Side-chain substitutions in a minibinder against a Cyclobacteriaceae acyl carrier protein

The starting design is a helical minibinder of 91 residues that lays its first two helices against a largely helical face of an acyl carrier protein from Cyclobacteriaceae.

Target sequence: MNQQFTLLKKAAEVFHSYGISLSGARKNDHFIQKLNMDPIFINGLIFELEYQLQLFLQDEKLQKAATPKELIALFLEIPQDN

Starting sequence: RRKEIMYRKAKRHLRAFPEEAETSPSIEKVRLMVGYLKRAAEAAKEGARSEEDRRVAEELLRLAERAGRAGGPEEFEELIEEVREAASRLR

This is the structural model for those sequences.
């Protein structure tokens, strides 16, 4: 129940405000192909995560995350063996 | 250094928002994104390194708040044009 859990809880709140539940299969859905997110929504989600978590990441890394699970992993710095 | 990075990202988003609004096929979808606009303005205010940039960021925050209370798409679009002008003044 440390900082990592707090970050995950905050991230889940941001995703829920965008209509994305992290407790289901949709965390593996591609933002564009499955979730049909407009670029403005994707940009907003990313910035809101960065701002609310106070973690500002390299744009190149953010561009590679195609799913909610992948994006969250960048903020939590989860090892590859995940 | 975190504030400097935060400011640069916030500025980019504030400048991009009017462009995304202008090219969007659905103004109603753009209006749902006012919270994002507010957070970018808040971030720019917090990260501004000059009083001039801080004042511009405060203006942007007030514009975002007004955009959230816009009565219709015409008023929203007018406010977003004011956002475009103000965001261009951020240094």
């Amino acid at each position: 129940m440390n900082q990592q859990f707090t970050l995950l809880k905050k991230a889940a709140e941001v995703f829920h405000s965008y209509g994305i539940s992290l407790s289901g299969a949709r965390k593996n859905d591609h933002f564009i192909q499955k979730l049909n997110m407009d670029p403005i929504f994707i940009n907003g989600l990313i910035f809101e995560l960065e701002y609310q978590l106070q973690l500002f990441l390299q744009d190149e890394k953010l561009q590679k995350a195609a799913t909610p699970k992948e994006l969250i992993a960048l903020f939590l710095e989860i090892p590859q063996d995940n | 250094r975190r504030k400097e990075i935060m400011y640069r990202k916030a500025k980019r988003h504030l400048r991009a928002f009017p462009e995304e609004a202008e090219t969007s096929p659905s103004i109603e979808k753009v209006r749902l994104m006012v919270g994002y606009l507010k957070r970018a303005a808040e971030a720019a205010k917090e990260g501004a390194r000059s009083e001039e940039d801080r004042r511009v960021a405060e203006e942007l925050l007030r514009l975002a708040e007004r955009a959230g209370r816009a009565g219709g798409p015409e008023e929203f679009e007018e406010l977003i044009e004011e956002v475009r002008e103000a965001a261009s003044r951020l240094r």

Binder helix 1 runs from the target's loop residue Phe56, past Phe47, to Ile40, while helix 2 returns from the target's Phe41 to its Tyr51. The structures and the direction of every change in binding are computational predictions, unconfirmed by measurement. Each step makes substitutions in the incumbent, the best binder so far, which is replaced only when a variant outperforms it.

The first step, E20D/V30Q/M33I, alters Glu20, which rests on target Ile40, Val30, which grazes it, and Met33, which meets the target's Tyr18, Ile40 and Phe41. Predicted binding is essentially unchanged. Asp20 keeps its contact and Gln30 has no lasting one. Ile33 retains only Phe41, but binder Leu32 now reaches Tyr18 and Phe41, perhaps compensating.

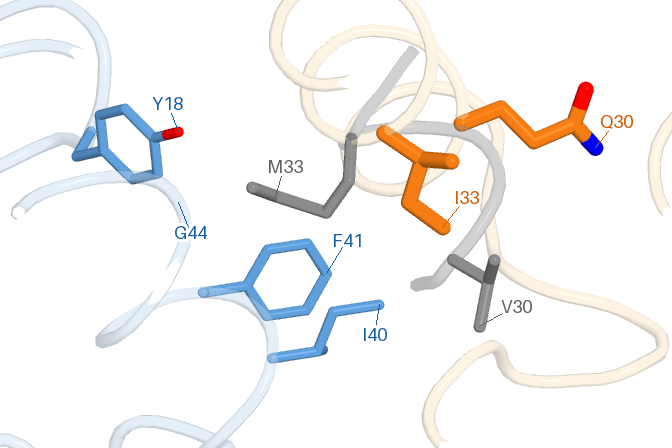
M33I and V30Q beside target Tyr18, Ile40 and Phe41, with old side chains gray, new ones orange and target residues blue. Only one of the repeated predictions is pictured each time, with dashes for its possible hydrogen bonds; the text follows the consensus of the predictions, so the two can differ.

K45R replaces a helix 2 lysine that makes no sustained contact with the target. It is predicted to leave binding much as it was. The arginine also stays clear and carries the same charge, which probably explains the result.

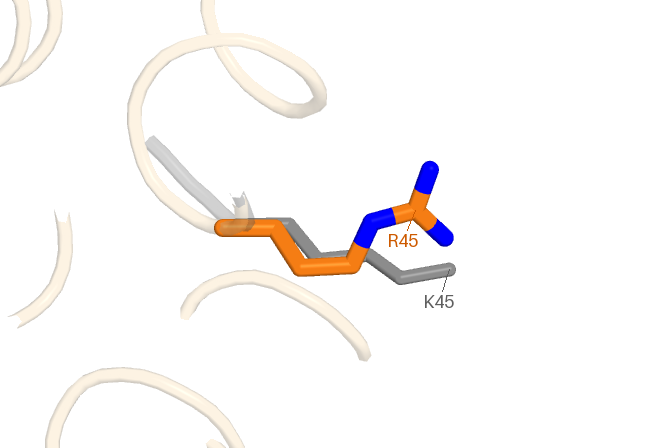
K45R, with no target residue near enough to draw.

In helix 1, M6A shortens a methionine lying against target Tyr51 and Phe56. The substitution is predicted to impair binding. Alanine touches only Phe56, and binder Glu46 also stops packing against Tyr51, suggesting that the long nonpolar side chain helps fill the space beside these rings.

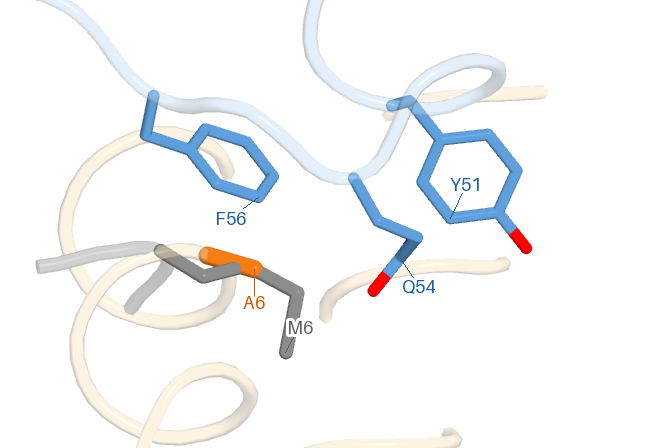
M6A with target Tyr51, Gln54 and Phe56.

Glu46, in binder helix 2, leans on target Tyr51 and hydrogen-bonds to it. Its replacement in E46W is predicted to impair binding. Tryptophan only brushes target Gln54, and despite gains elsewhere, binder Phe17 and Met33 lose target Ile40 and Tyr18, respectively. The bulky ring may disturb how the helices sit.

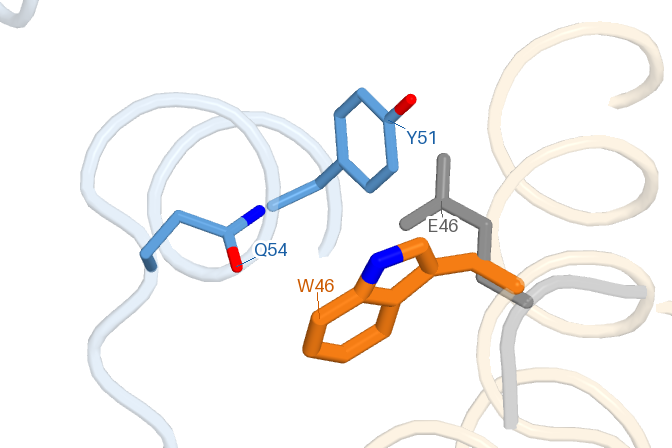
E46W with target Tyr51 and Gln54.

Y36I changes a helix 2 tyrosine that covers target Asn43, Gly44 and Phe47 and makes a backbone hydrogen bond with Glu48. This step is predicted to improve binding, and the variant becomes the incumbent. Ile36 sits on Gly44 alone, while binder Lys9 gains target Phe47, binder Leu32 gains target Tyr18, and binder Lys29 pairs with target Asp38, although some other packing is lost. Because glycine leaves the target's helical backbone exposed, a compact aliphatic group may settle there better than a large ring.

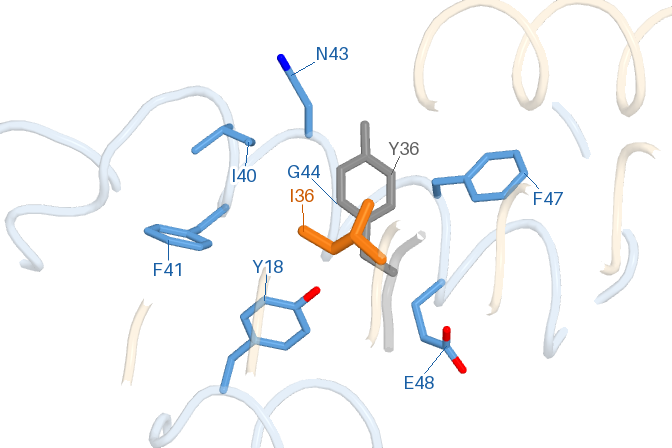
Y36I with target Asn43, Gly44, Phe47, Glu48 and their neighbours.

On this background, H13F replaces the helix 1 histidine that meets target Asn43 and Phe47. The prediction is impaired binding. Phe13 leaves both partners for target Ile40, so the larger rigid ring seems to fit the histidine's site poorly.

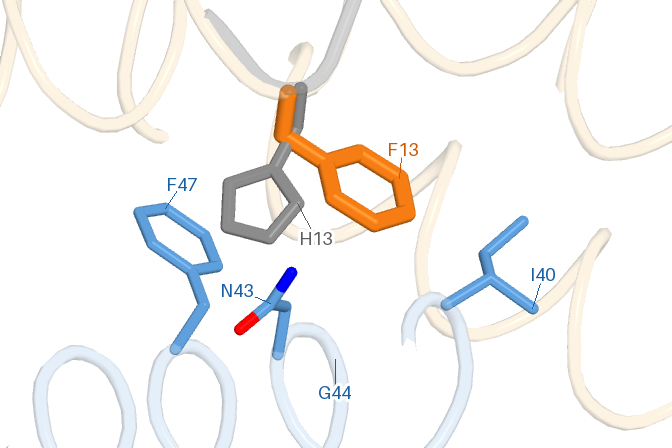
H13F with target Ile40, Asn43, Gly44 and Phe47.

V56I enlarges a valine in binder helix 3 that has no regular partner on the target. No appreciable change in binding is predicted, consistent with the isoleucine also remaining outside the interface.

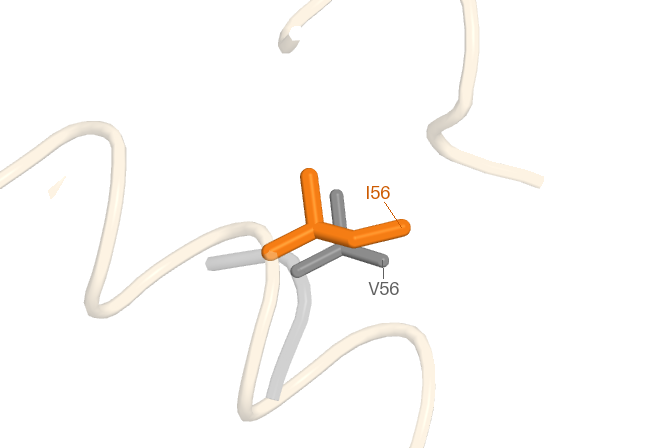
V56I, with no target residue within drawing range.

E46T returns to the glutamate that hydrogen-bonds to target Tyr51. Predicted binding stays about level. Threonine has no stable contact, but binder Glu42 takes up a hydrogen bond to Tyr51. Glu46 thus appears dispensable, and the earlier penalty more likely reflects the tryptophan itself.

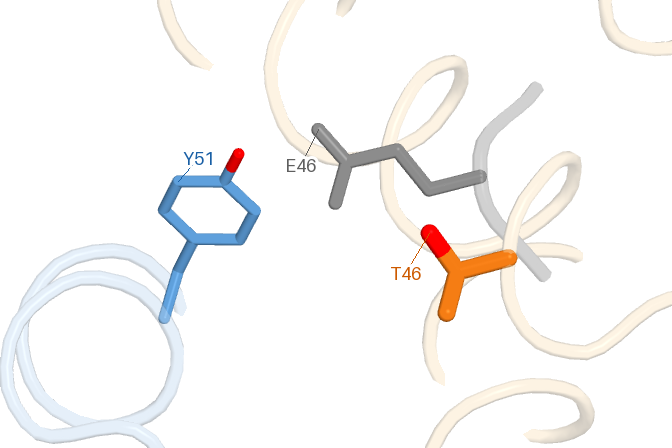
E46T beside target Tyr51.

K29M removes the helix 2 lysine that rests on target Phe41 and forms a salt bridge with Asp38. It is predicted to impair binding. Methionine lies against the target's Asp38, Ile40 and Phe41 but cannot pair with a charge, and binder Arg2, Met6 and Met33 lose contacts. Nonpolar surface is apparently a poor exchange for a positive group beside this aspartate.

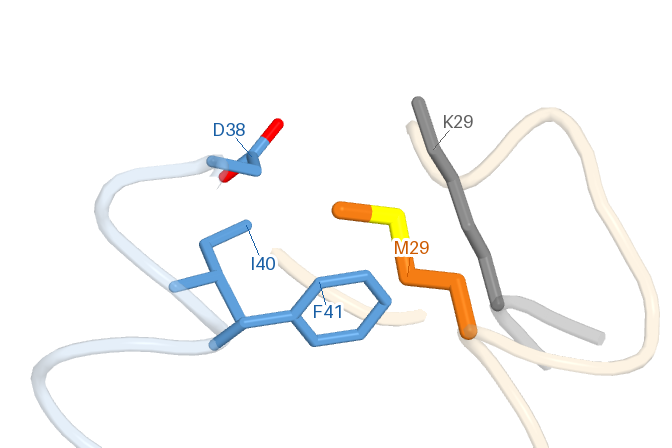
K29M with target Asp38, Ile40 and Phe41.

Near the start of helix 1, I5F changes an isoleucine that touches target Phe56. Binding is predicted to be impaired. The phenylalanine spreads over the target's Phe56, Leu57 and Gln58, while binder Arg2 loses Phe56. The ring may crowd its neighbour, so that a wider footprint brings no benefit.

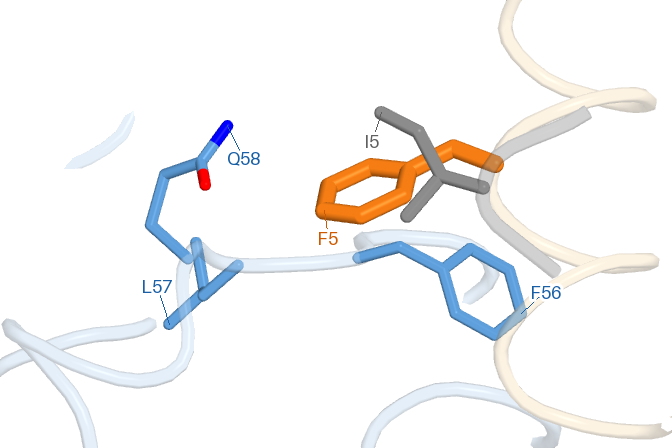
I5F with target Phe56, Leu57 and Gln58.

K9W substitutes a helix 1 lysine that lies along target Phe47 and Glu50, forms salt bridges with Glu50 and Asp59, and hydrogen-bonds to the backbone of Leu57. This is predicted to impair binding severely. The variant cannot be placed reliably on the target, so its contacts are unknown. Probably a bulky, neutral indole cannot stand in for a slender chain that delivers positive charge between acidic groups.

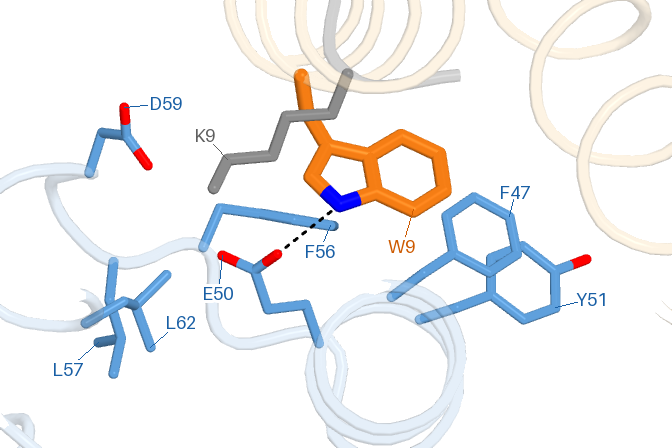
K9W with target residues including Phe47, Glu50, Leu57 and Asp59.

Binder Arg2, at the tip of helix 1, contacts target Gln54 and Phe56, and R2K exchanges it for lysine. The step is predicted to be neutral for binding. Lysine keeps only Phe56, which suggests that the Gln54 contact adds little.

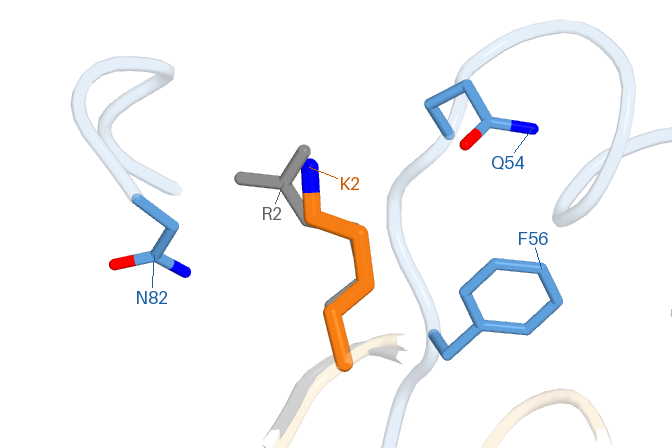
R2K with target Gln54, Phe56 and Asn82.

H13L revisits the histidine lying against target Asn43 and Phe47. The substitution is predicted to improve binding and joins Y36I in the incumbent. Leucine keeps both partners and adds target Gly44, while binder Ala10 reaches Phe47 and binder Ile36 extends to target Ile40 and Phe41. Since phenylalanine is also hydrophobic, the advantage probably lies in shape, with the smaller, branched leucine letting both helices settle closely.

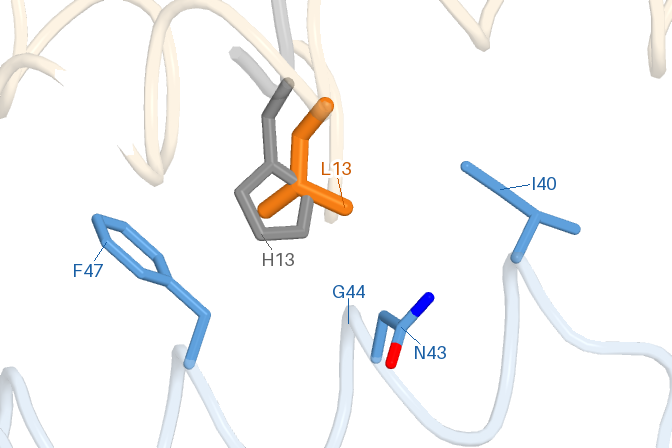
H13L with target Ile40, Asn43, Gly44 and Phe47.

In the loop between these helices, S24I replaces a serine with no persistent target contact. Predicted binding hardly moves. Isoleucine finds no lasting partner either, so its nonpolar surface seems to go unused.

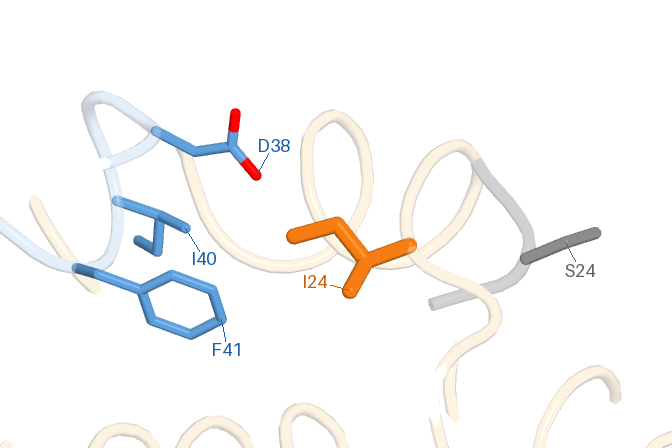
S24I with target Asp38, Ile40 and Phe41.

E20Q/M33A/I36E alters Glu20, which touches target Ile40 near the like-charged Asp38, Met33, which meets target Phe41, and Ile36, which covers target Ile40, Phe41 and Gly44. Together the substitutions are predicted to impair binding greatly. Gln20 and Ala33 keep their packing partners, whereas Glu36 stays on Gly44 but gives up Ile40 and Phe41 for packing and a hydrogen bond with target Tyr18. A carboxylate in this nonpolar patch is a plausible cause, although no variant isolates it.

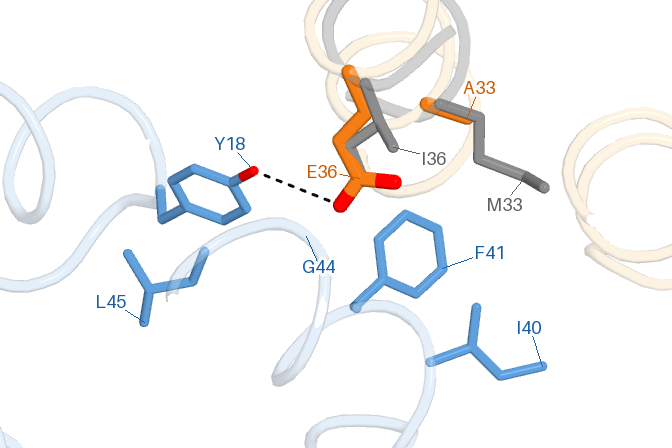
I36E and M33A with target Tyr18, Ile40, Phe41 and Gly44.

R1S/A16R/I27P changes the terminal Arg1 and helix 2's Ile27, neither in regular contact with the target, and helix 1's Ala16, which skims target Ile40. The combination is predicted to improve binding and is carried forward whole. Ser1 and Pro27 stay off the target, and Arg16 only grazes its Asn43. Nearby, binder Phe17 regains Ile40, and binder Glu20 reaches target Pro39 and hydrogen-bonds to the Ile40 backbone. The effect may be indirect, since the new residues' own contacts do not explain it, and none can be credited alone.

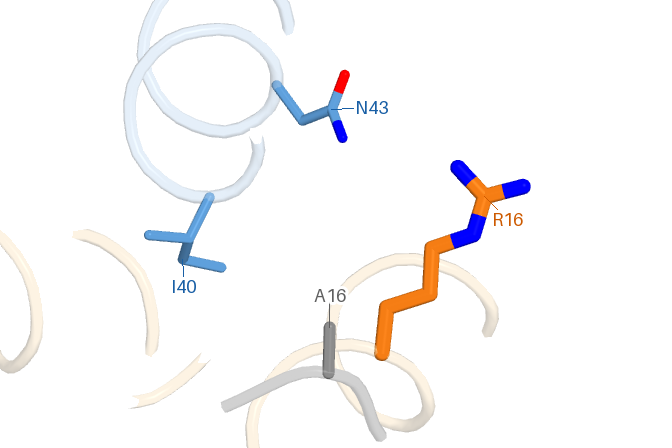
A16R with target Ile40 and Asn43.

G35A adds a methyl group to a helix 2 glycine that does not engage the target. Binding is predicted to be about the same, and the alanine likewise forms no stable contact.

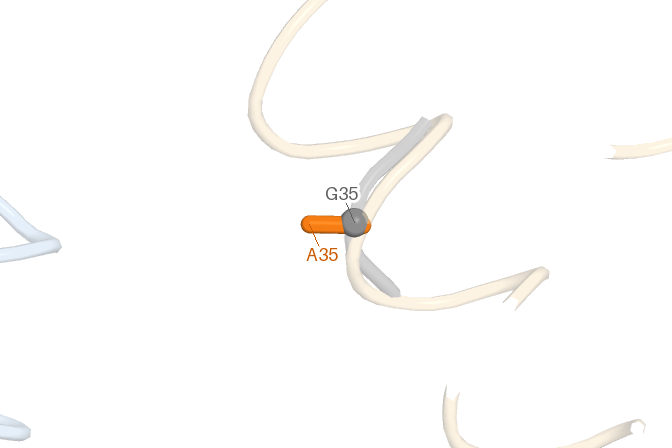
G35A, with no target residue close enough to show.

R39L replaces a helix 2 arginine that lies across target Phe47, Glu48 and Tyr51 and forms a salt bridge with Glu48. Predicted binding is little altered, so the incumbent stands. Leucine preserves the packing without that bridge, while binder Lys29 pairs with target Asp38 and binder Ile36 gains target Tyr18. Either packing matters more than charge here, or these gains offset the loss.

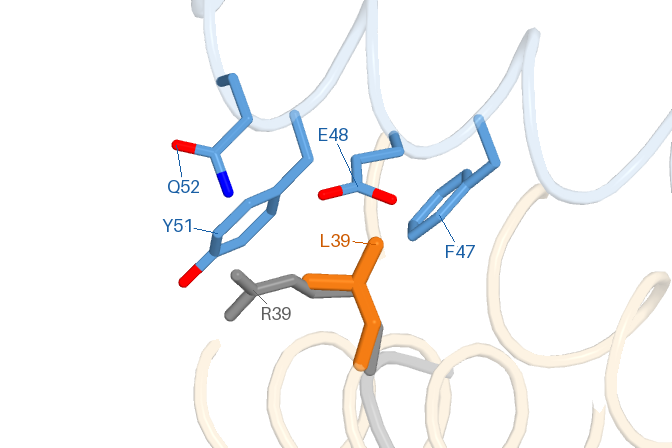
R39L with target Phe47, Glu48, Tyr51 and Gln52.

The best design overall carries R1S/H13L/A16R/I27P/Y36I. Its interface is modelled with confidence, and the substitutions together are predicted to improve binding greatly over the start.

Final sequence: SRKEIMYRKAKRLLRRFPEEAETSPSPEKVRLMVGILKRAAEAAKEGARSEEDRRVAEELLRLAERAGRAGGPEEFEELIEEVREAASRLR

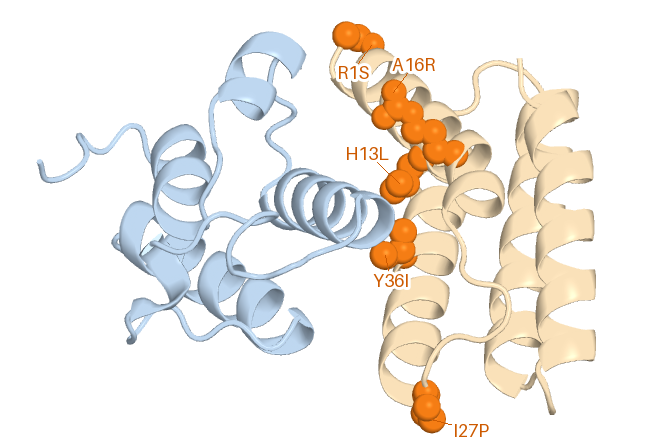
The final complex, with the target pale blue, the binder pale orange and side chains that differ from the start as orange spheres.

For this target, the predictions favor medium-sized aliphatic side chains over the helical patch formed by its Ile40, Phe41, Gly44 and Phe47, specifically leucine at binder position 13 and isoleucine at 36. They also favor positive charge on either side, with binder Lys9 between target Glu50 and Asp59, and binder Lys29 near target Asp38, though the latter salt bridge comes and goes. Around the target's Tyr51 and Phe56, they favor keeping the binder's long Met6 and compact Ile5.

Binder positions 2, 39 and 46 tolerate lysine, leucine and threonine, respectively, and single substitutions outside the interface change little. The predictions argue against phenylalanine at 5 or 13, tryptophan at 46, alanine at 6 and methionine at 29, and most strongly against tryptophan at 9 and the combination that puts an acid at 36.